The binder covers a patch of a DUF3768 domain-containing protein from Alphaproteobacteria, where an exposed β-strand runs beside loops and helices. The edge of such a strand offers backbone hydrogen bonds to any partner that can lay a strand alongside it.

Target sequence: MPKAPKGSKQESCAKTPEEQTLIRIRTLNDHLRQSGQGGRIVITHGVSALGRGAFFQIRYAIAQHTRFTNDNDPHGAHDFGTLAYQNLQILWKIDYYDLEMEYHSIDPANSDITIRVLTIMLASEY

Starting minibinder, 66 residues: QLGDYEMSFERKGGKPYVTILSPNGTEIIFETDEKEAKEFLEDIEKLMPDPEKRRKARESFKEMLQ

All structures and outcomes here come from computed predictions, with no affinity ever measured. The binder's third strand pairs with target I41 and I43, while its first helix reaches target S48 and R52. Each step alters the current lead, the best design so far, and substitutions carry forward only when the variant scores above it.

Step 1 combines E27→Y, I29→V, E36→D and D43→E. Binder E27 and I29 pair with the target strand, E36 rests against target S48, and D43 forms a salt bridge with target R52. Predicted affinity falls steeply, and the model cannot place the binder reliably. With both strand and helix altered, the cause stays open.

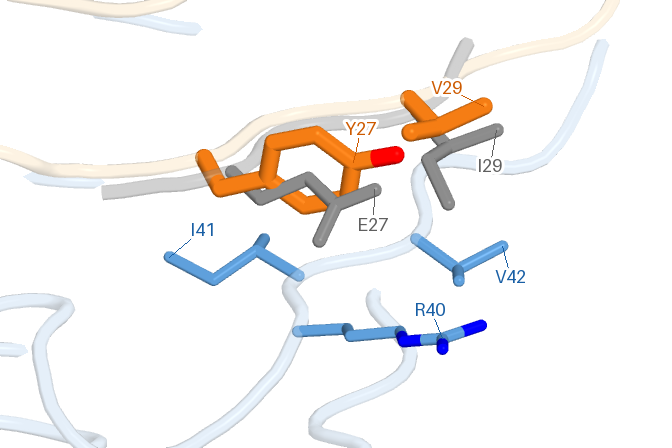
Binder substitutions I29→V and E27→Y, with old side chains gray and new ones orange, beside target R40, I41 and V42 in blue. Throughout, dashed lines are the polar contacts of just the one model drawn; the discussion ignores those that don't recur across predictions.

Step 2 tries N24→D, I29→V and I44→H. Binder N24 makes a backbone hydrogen bond to target Q37, the I29 side chain lies against target V42, and I44 grazes target R52. The variant scores far below the current lead and has no dependable pose. Valine might cover V42 less well, but it is not tested alone.

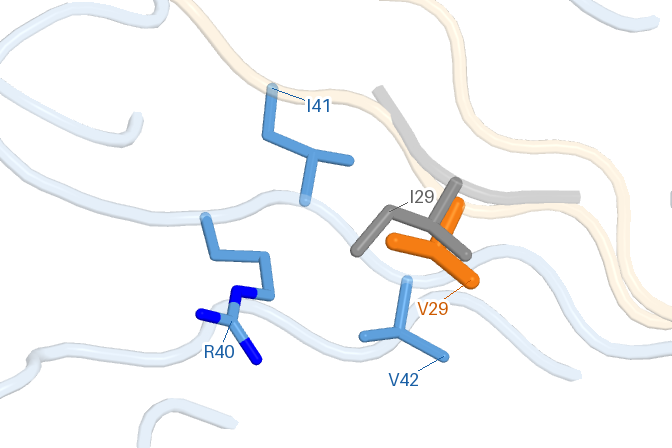
Binder I29→V next to target R40, I41 and V42.

Step 3 makes one substitution, E27→Q, at a residue that pairs its backbone with target I41. This is predicted to weaken binding greatly, and the binder's placement becomes uncertain. Glutamine has the same backbone and nearly the same shape, so the lost negative charge may matter, perhaps because target R40 is close.

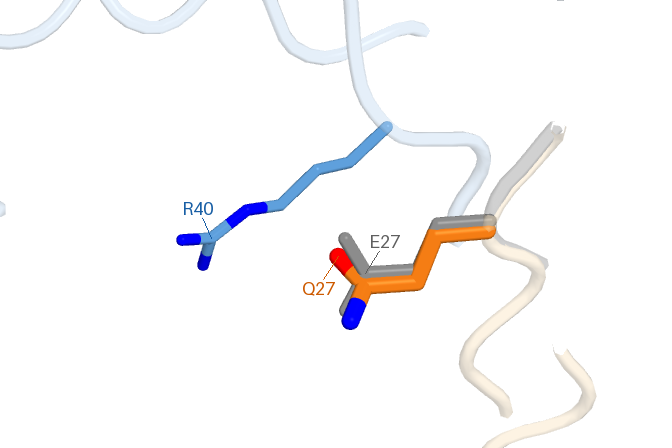
Binder E27→Q beside target R40.

In step 4, E27→W puts a large aromatic ring on that same partner of target I41. By the model, the variant is much less likely to bind. W27 keeps the backbone pairing and leans on target R40, and binder E31 gains a hydrogen bond to the target H45 backbone. However, binder T26, I28 and E31 lose contacts with target S35, I43 and V42, respectively. The ring may shift the strand as well as removing a charge.

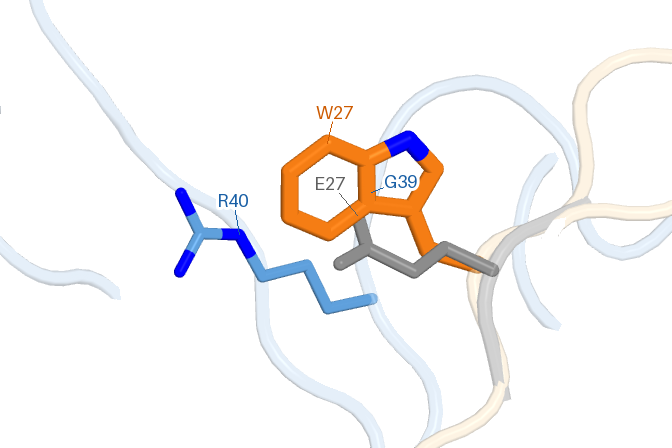
Binder E27→W with target G39 and R40.

Step 5 brings together F30→M, E31→V, T32→W and D43→E. Binder F30 sits against target I43 and F55, E31 contacts target V42 through T44 and S48, T32 brushes target H45, and D43 pairs with target R52. The set is predicted to destabilize the complex severely. No reliable structure emerges, though losing the F30 ring is one plausible contributor.

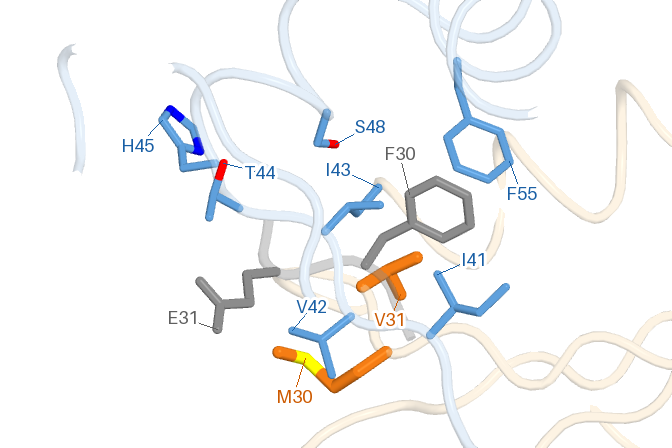
Binder F30→M and E31→V among target I41 through H45, S48 and F55.

Step 6 tests K15→N, I28→L, F30→Y and E31→K. Binder K15 has no lasting target contact, I28 and F30 share target I43 and F55, and E31 pairs with the I43 backbone. Predicted affinity drops sharply, leaving the pose unresolved. Reshaping the hydrophobic pair or reversing the charge at position 31 could each be responsible.

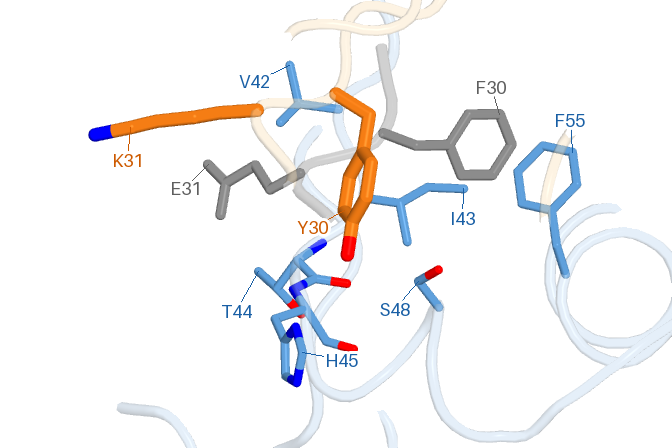
Binder E31→K and F30→Y near target V42 through H45, S48 and F55.

Step 7 rewrites the third strand with T26→Q, I28→V, I29→M and E31→H. Binder T26 touches target S35 and G36, and the other three line the target strand. The result scores far below the current lead, with no trustworthy placement. Threonine and isoleucine are β-branched and favor strands, so replacing them with glutamine and methionine may loosen this edge.

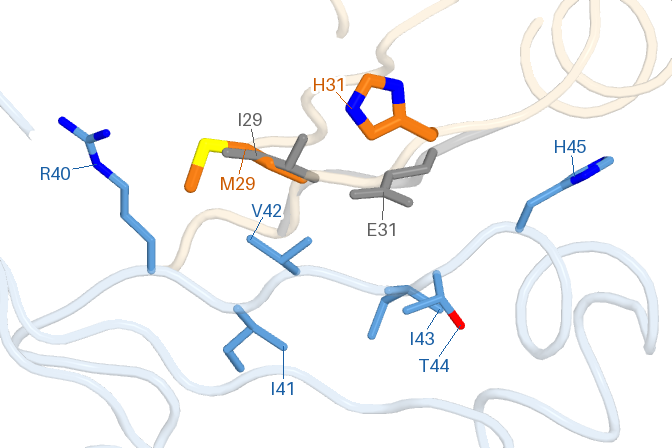
Binder I29→M and E31→H, laid onto the earlier design's pose, beside target R40 through H45.

Step 8 introduces F30→N, E31→L and E36→D. Binder F30 covers target I43 and F55, while E31 and E36 both reach target S48. Binding is predicted to weaken markedly, and the model settles on no clear arrangement. A small, polar asparagine seems a poor match for that hydrophobic surface, although the other substitutions may contribute.

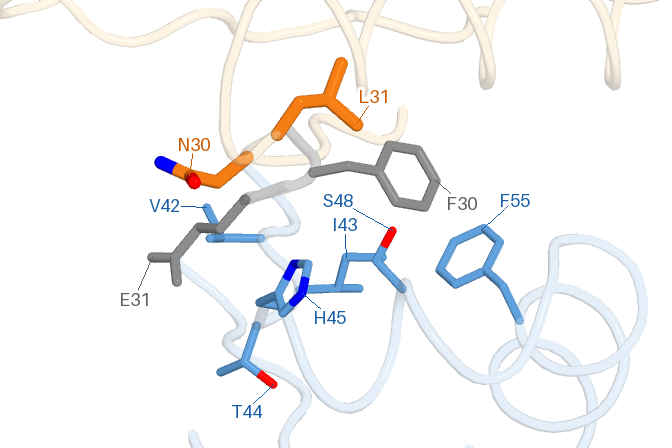
Binder E31→L and F30→N with target V42 through H45, S48 and F55.

Step 9 applies E36→I to the first helix, where the glutamate rests on target S48. Predicted affinity rises, and this variant becomes the current lead. I36 contacts target H45, S48 and A49. Binder E31 and D33 also settle against H45, with E31 gaining a hydrogen bond to its backbone and giving up target V42. Isoleucine probably suits this compact patch because it covers the surface without burying a charge.

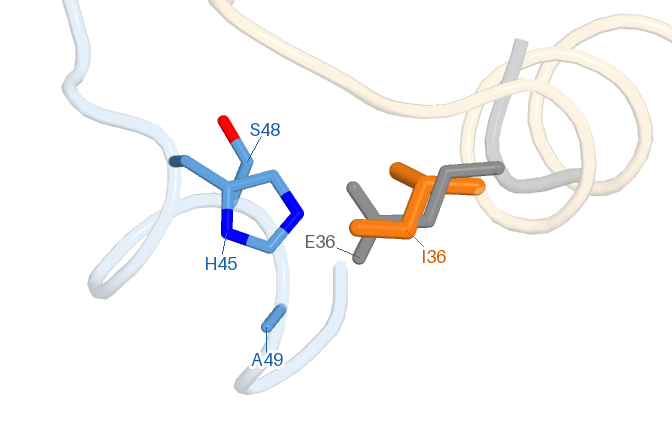
Binder E36→I beside target H45, S48 and A49.

Step 10 makes the same exchange one helical turn along, E39→I, where the glutamate has a backbone hydrogen bond with target R52. The variant is far less likely to bind, by the model, and lacks a credible pose. Near an arginine, an acidic side chain may be more useful than a hydrophobic one.

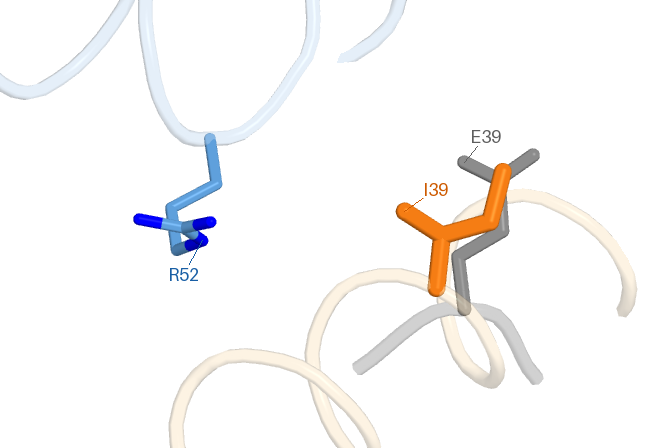
Binder E39→I near target R52.

Step 11 turns to the second strand with P16→L, at a proline with no persistent target contact. It scores below the current lead. Leucine also stays clear of the target, while binder E39 loses its bond to target R52 and E31 now bonds to the target H45 backbone through its own backbone. Any effect is presumably indirect, through the binder's fold.

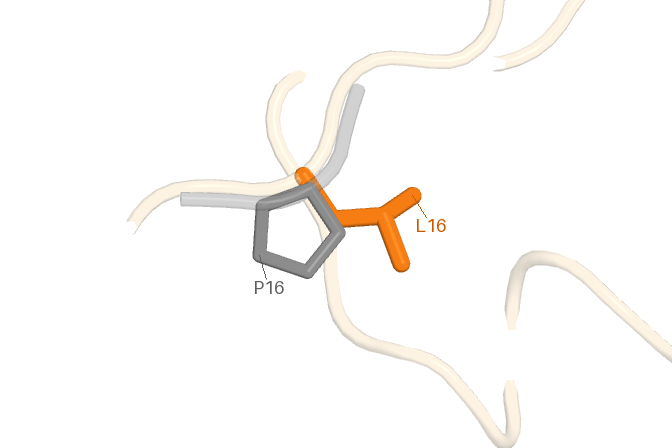
Binder P16→L, with no target residue close enough to draw.

Step 12 combines E27→D, I29→V, F30→M and D43→E. Binder E27 and I29 supply strand pairing, F30 meets target I43 and F55, and D43 bridges to target R52. Predicted affinity falls a long way. The pairing and the R52 bridge survive, D27 forms a salt bridge with target R40, and V29 touches R40 too. Yet M30 misses F55, and binder E31 no longer lies against target T44 and H45. The lost packing may outweigh the added charge pair.

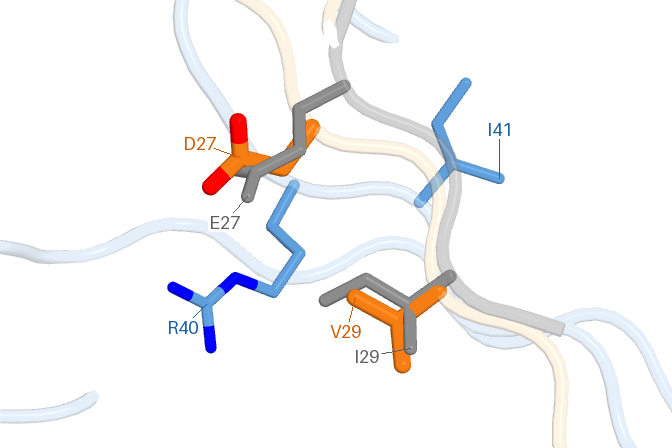
Binder I29→V and E27→D opposite target R40 and I41.

Step 13 tries I29→Y alone, at the residue whose backbone bonds to both target I41 and I43. The substitution is predicted to destabilize the complex greatly, and no convincing pose remains. Tyrosine could make the same backbone bonds, which suggests that isoleucine's shape helps seat the strand.

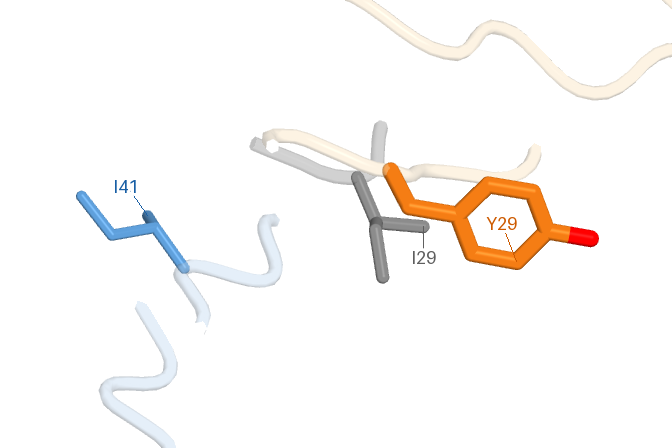
Binder I29→Y beside target I41.

Step 14 neutralizes three acids through E27→N, E39→Q and D43→S. Binder E27 pairs with target I41, and E39 and D43 engage target R52. The design scores far below the current lead and cannot be placed with confidence. Weaker attraction to the target's arginines would fit steps 3 and 10, though no substitution is isolated here.

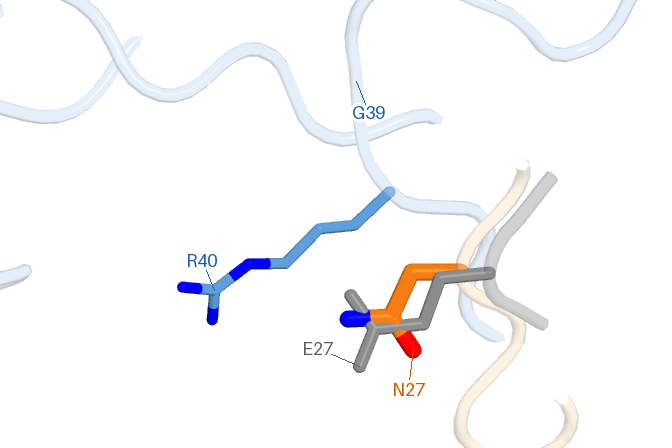
Binder E27→N near target G39 and R40.

Step 15 makes I28→Q, I29→F, E39→V and F40→Y. Binder I28 nestles among target I41, I43 and F55, I29 pairs with the target strand, and E39 and F40 contact target R52. Predicted affinity plunges, and the bound arrangement is uncertain. Positions 29 and 39 have each been sensitive alone, and a polar glutamine in the hydrophobic cluster may add to the cost.

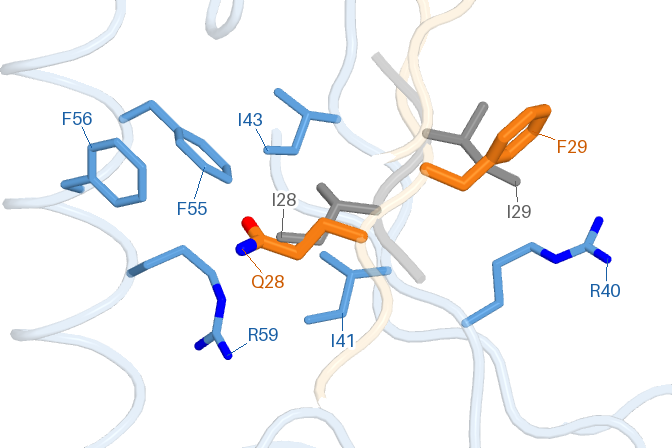
Binder I28→Q and I29→F with target R40, I41, I43, F55, F56 and R59.

Step 16 tests Y5→S, T32→V and L47→E. Binder Y5 and L47 have no regular target partner, and T32 only skims target H45 and S48. Together they are predicted to strengthen binding, and all three join I36 in the current lead. E47 forms a salt bridge with target R52, as binder E39 loses its bond there. S5 stays off the interface and V32 remains marginal, so the new bridge is the likeliest explanation, though it is not tested separately.

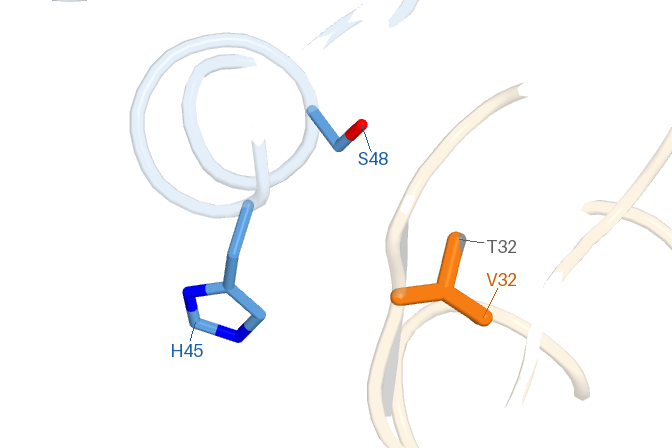
Binder T32→V beside target H45 and S48.

Step 17 introduces I29→L, F30→M, V32→L and D33→N. Binder I29 and F30 lie along the target strand, V32 lightly touches target H45 and S48, and D33 hydrogen bonds to H45 and rests against it. By the model, binding becomes much less likely. L29 keeps the pairing and touches target V42, M30 reaches target I43, S48 and F55, and binder L2 and N24 gain contacts. But L32 stays peripheral, N33 nearly lets go of H45, and binder I28 loses I43. Those losses may matter more than the additions.

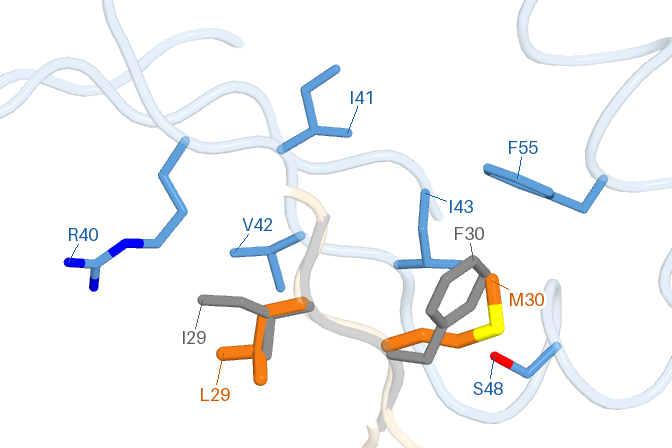
Binder I29→L and F30→M among target R40 through I43, S48 and F55.

Step 18 applies V18→A and S22→E in the second strand, with I44→A and K46→R in the first helix. None of the old residues contacts the target consistently. The set is predicted to stabilize the complex and becomes the current lead. E22 forms a salt bridge with target R59, while the other three stay off the interface. Binder L2 now leans on target R52, and E27 stops leaning on target R40. The added charge pair plausibly helps, but its share cannot be separated from changes within the binder.

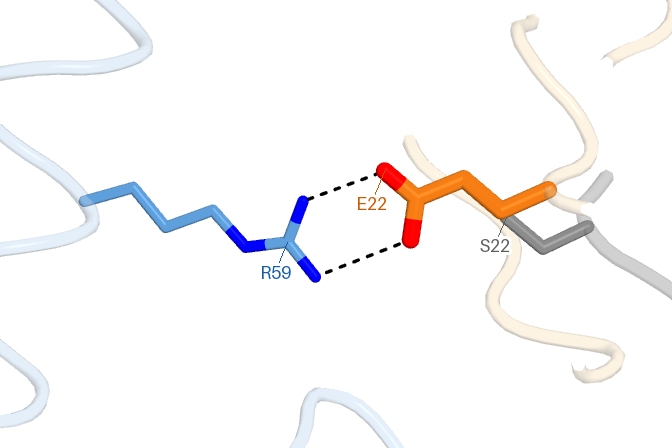
Binder S22→E near target R59.

The best design overall is the one from step 18, which scores far above the start and has a confidently predicted interface. It carries Y5→S, V18→A, S22→E, T32→V, E36→I, I44→A, K46→R and L47→E.

Final sequence: QLGDSEMSFERKGGKPYATILEPNGTEIIFEVDEKIAKEFLEDAEREMPDPEKRRKARESFKEMLQ

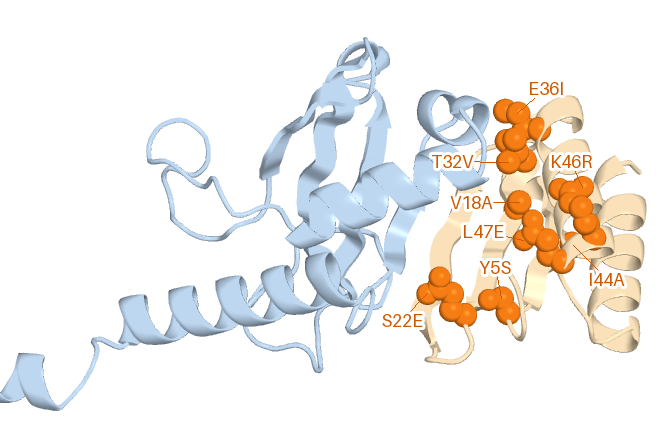
The whole final complex, with the target pale blue, the binder pale orange and side chains that differ from the start as orange spheres.

Against this target, the predictions favor a binder strand that pairs with target I41 and I43 through positions 27, 29 and 31. Side chains matter even there, with single substitutions supporting glutamate at 27 and isoleucine at 29. Between them, hydrophobic I28 and aromatic F30 cover the surface around target I43 and F55. Polar residues secure the ends, with binder T26 bonding to target G36, and E31 and D33 to target H45.

Around that strand, the model favors a hydrophobic isoleucine at binder position 36, facing target H45, S48 and A49. It also favors acids facing the arginines: binder D43 and E47 at target R52, with F40 and L2 packed alongside, and E22 at target R59. The evidence for E22 and E47 comes from grouped substitutions.

The predictions argue against removing the charge at binder 27 or 39, placing a bulky ring at 27 or 29, and exchanging P16 for leucine. Every variant that alters the third strand scores far below its lead, even with conservative substitutions, so the favored approach is to preserve that strand and add matching contacts around it.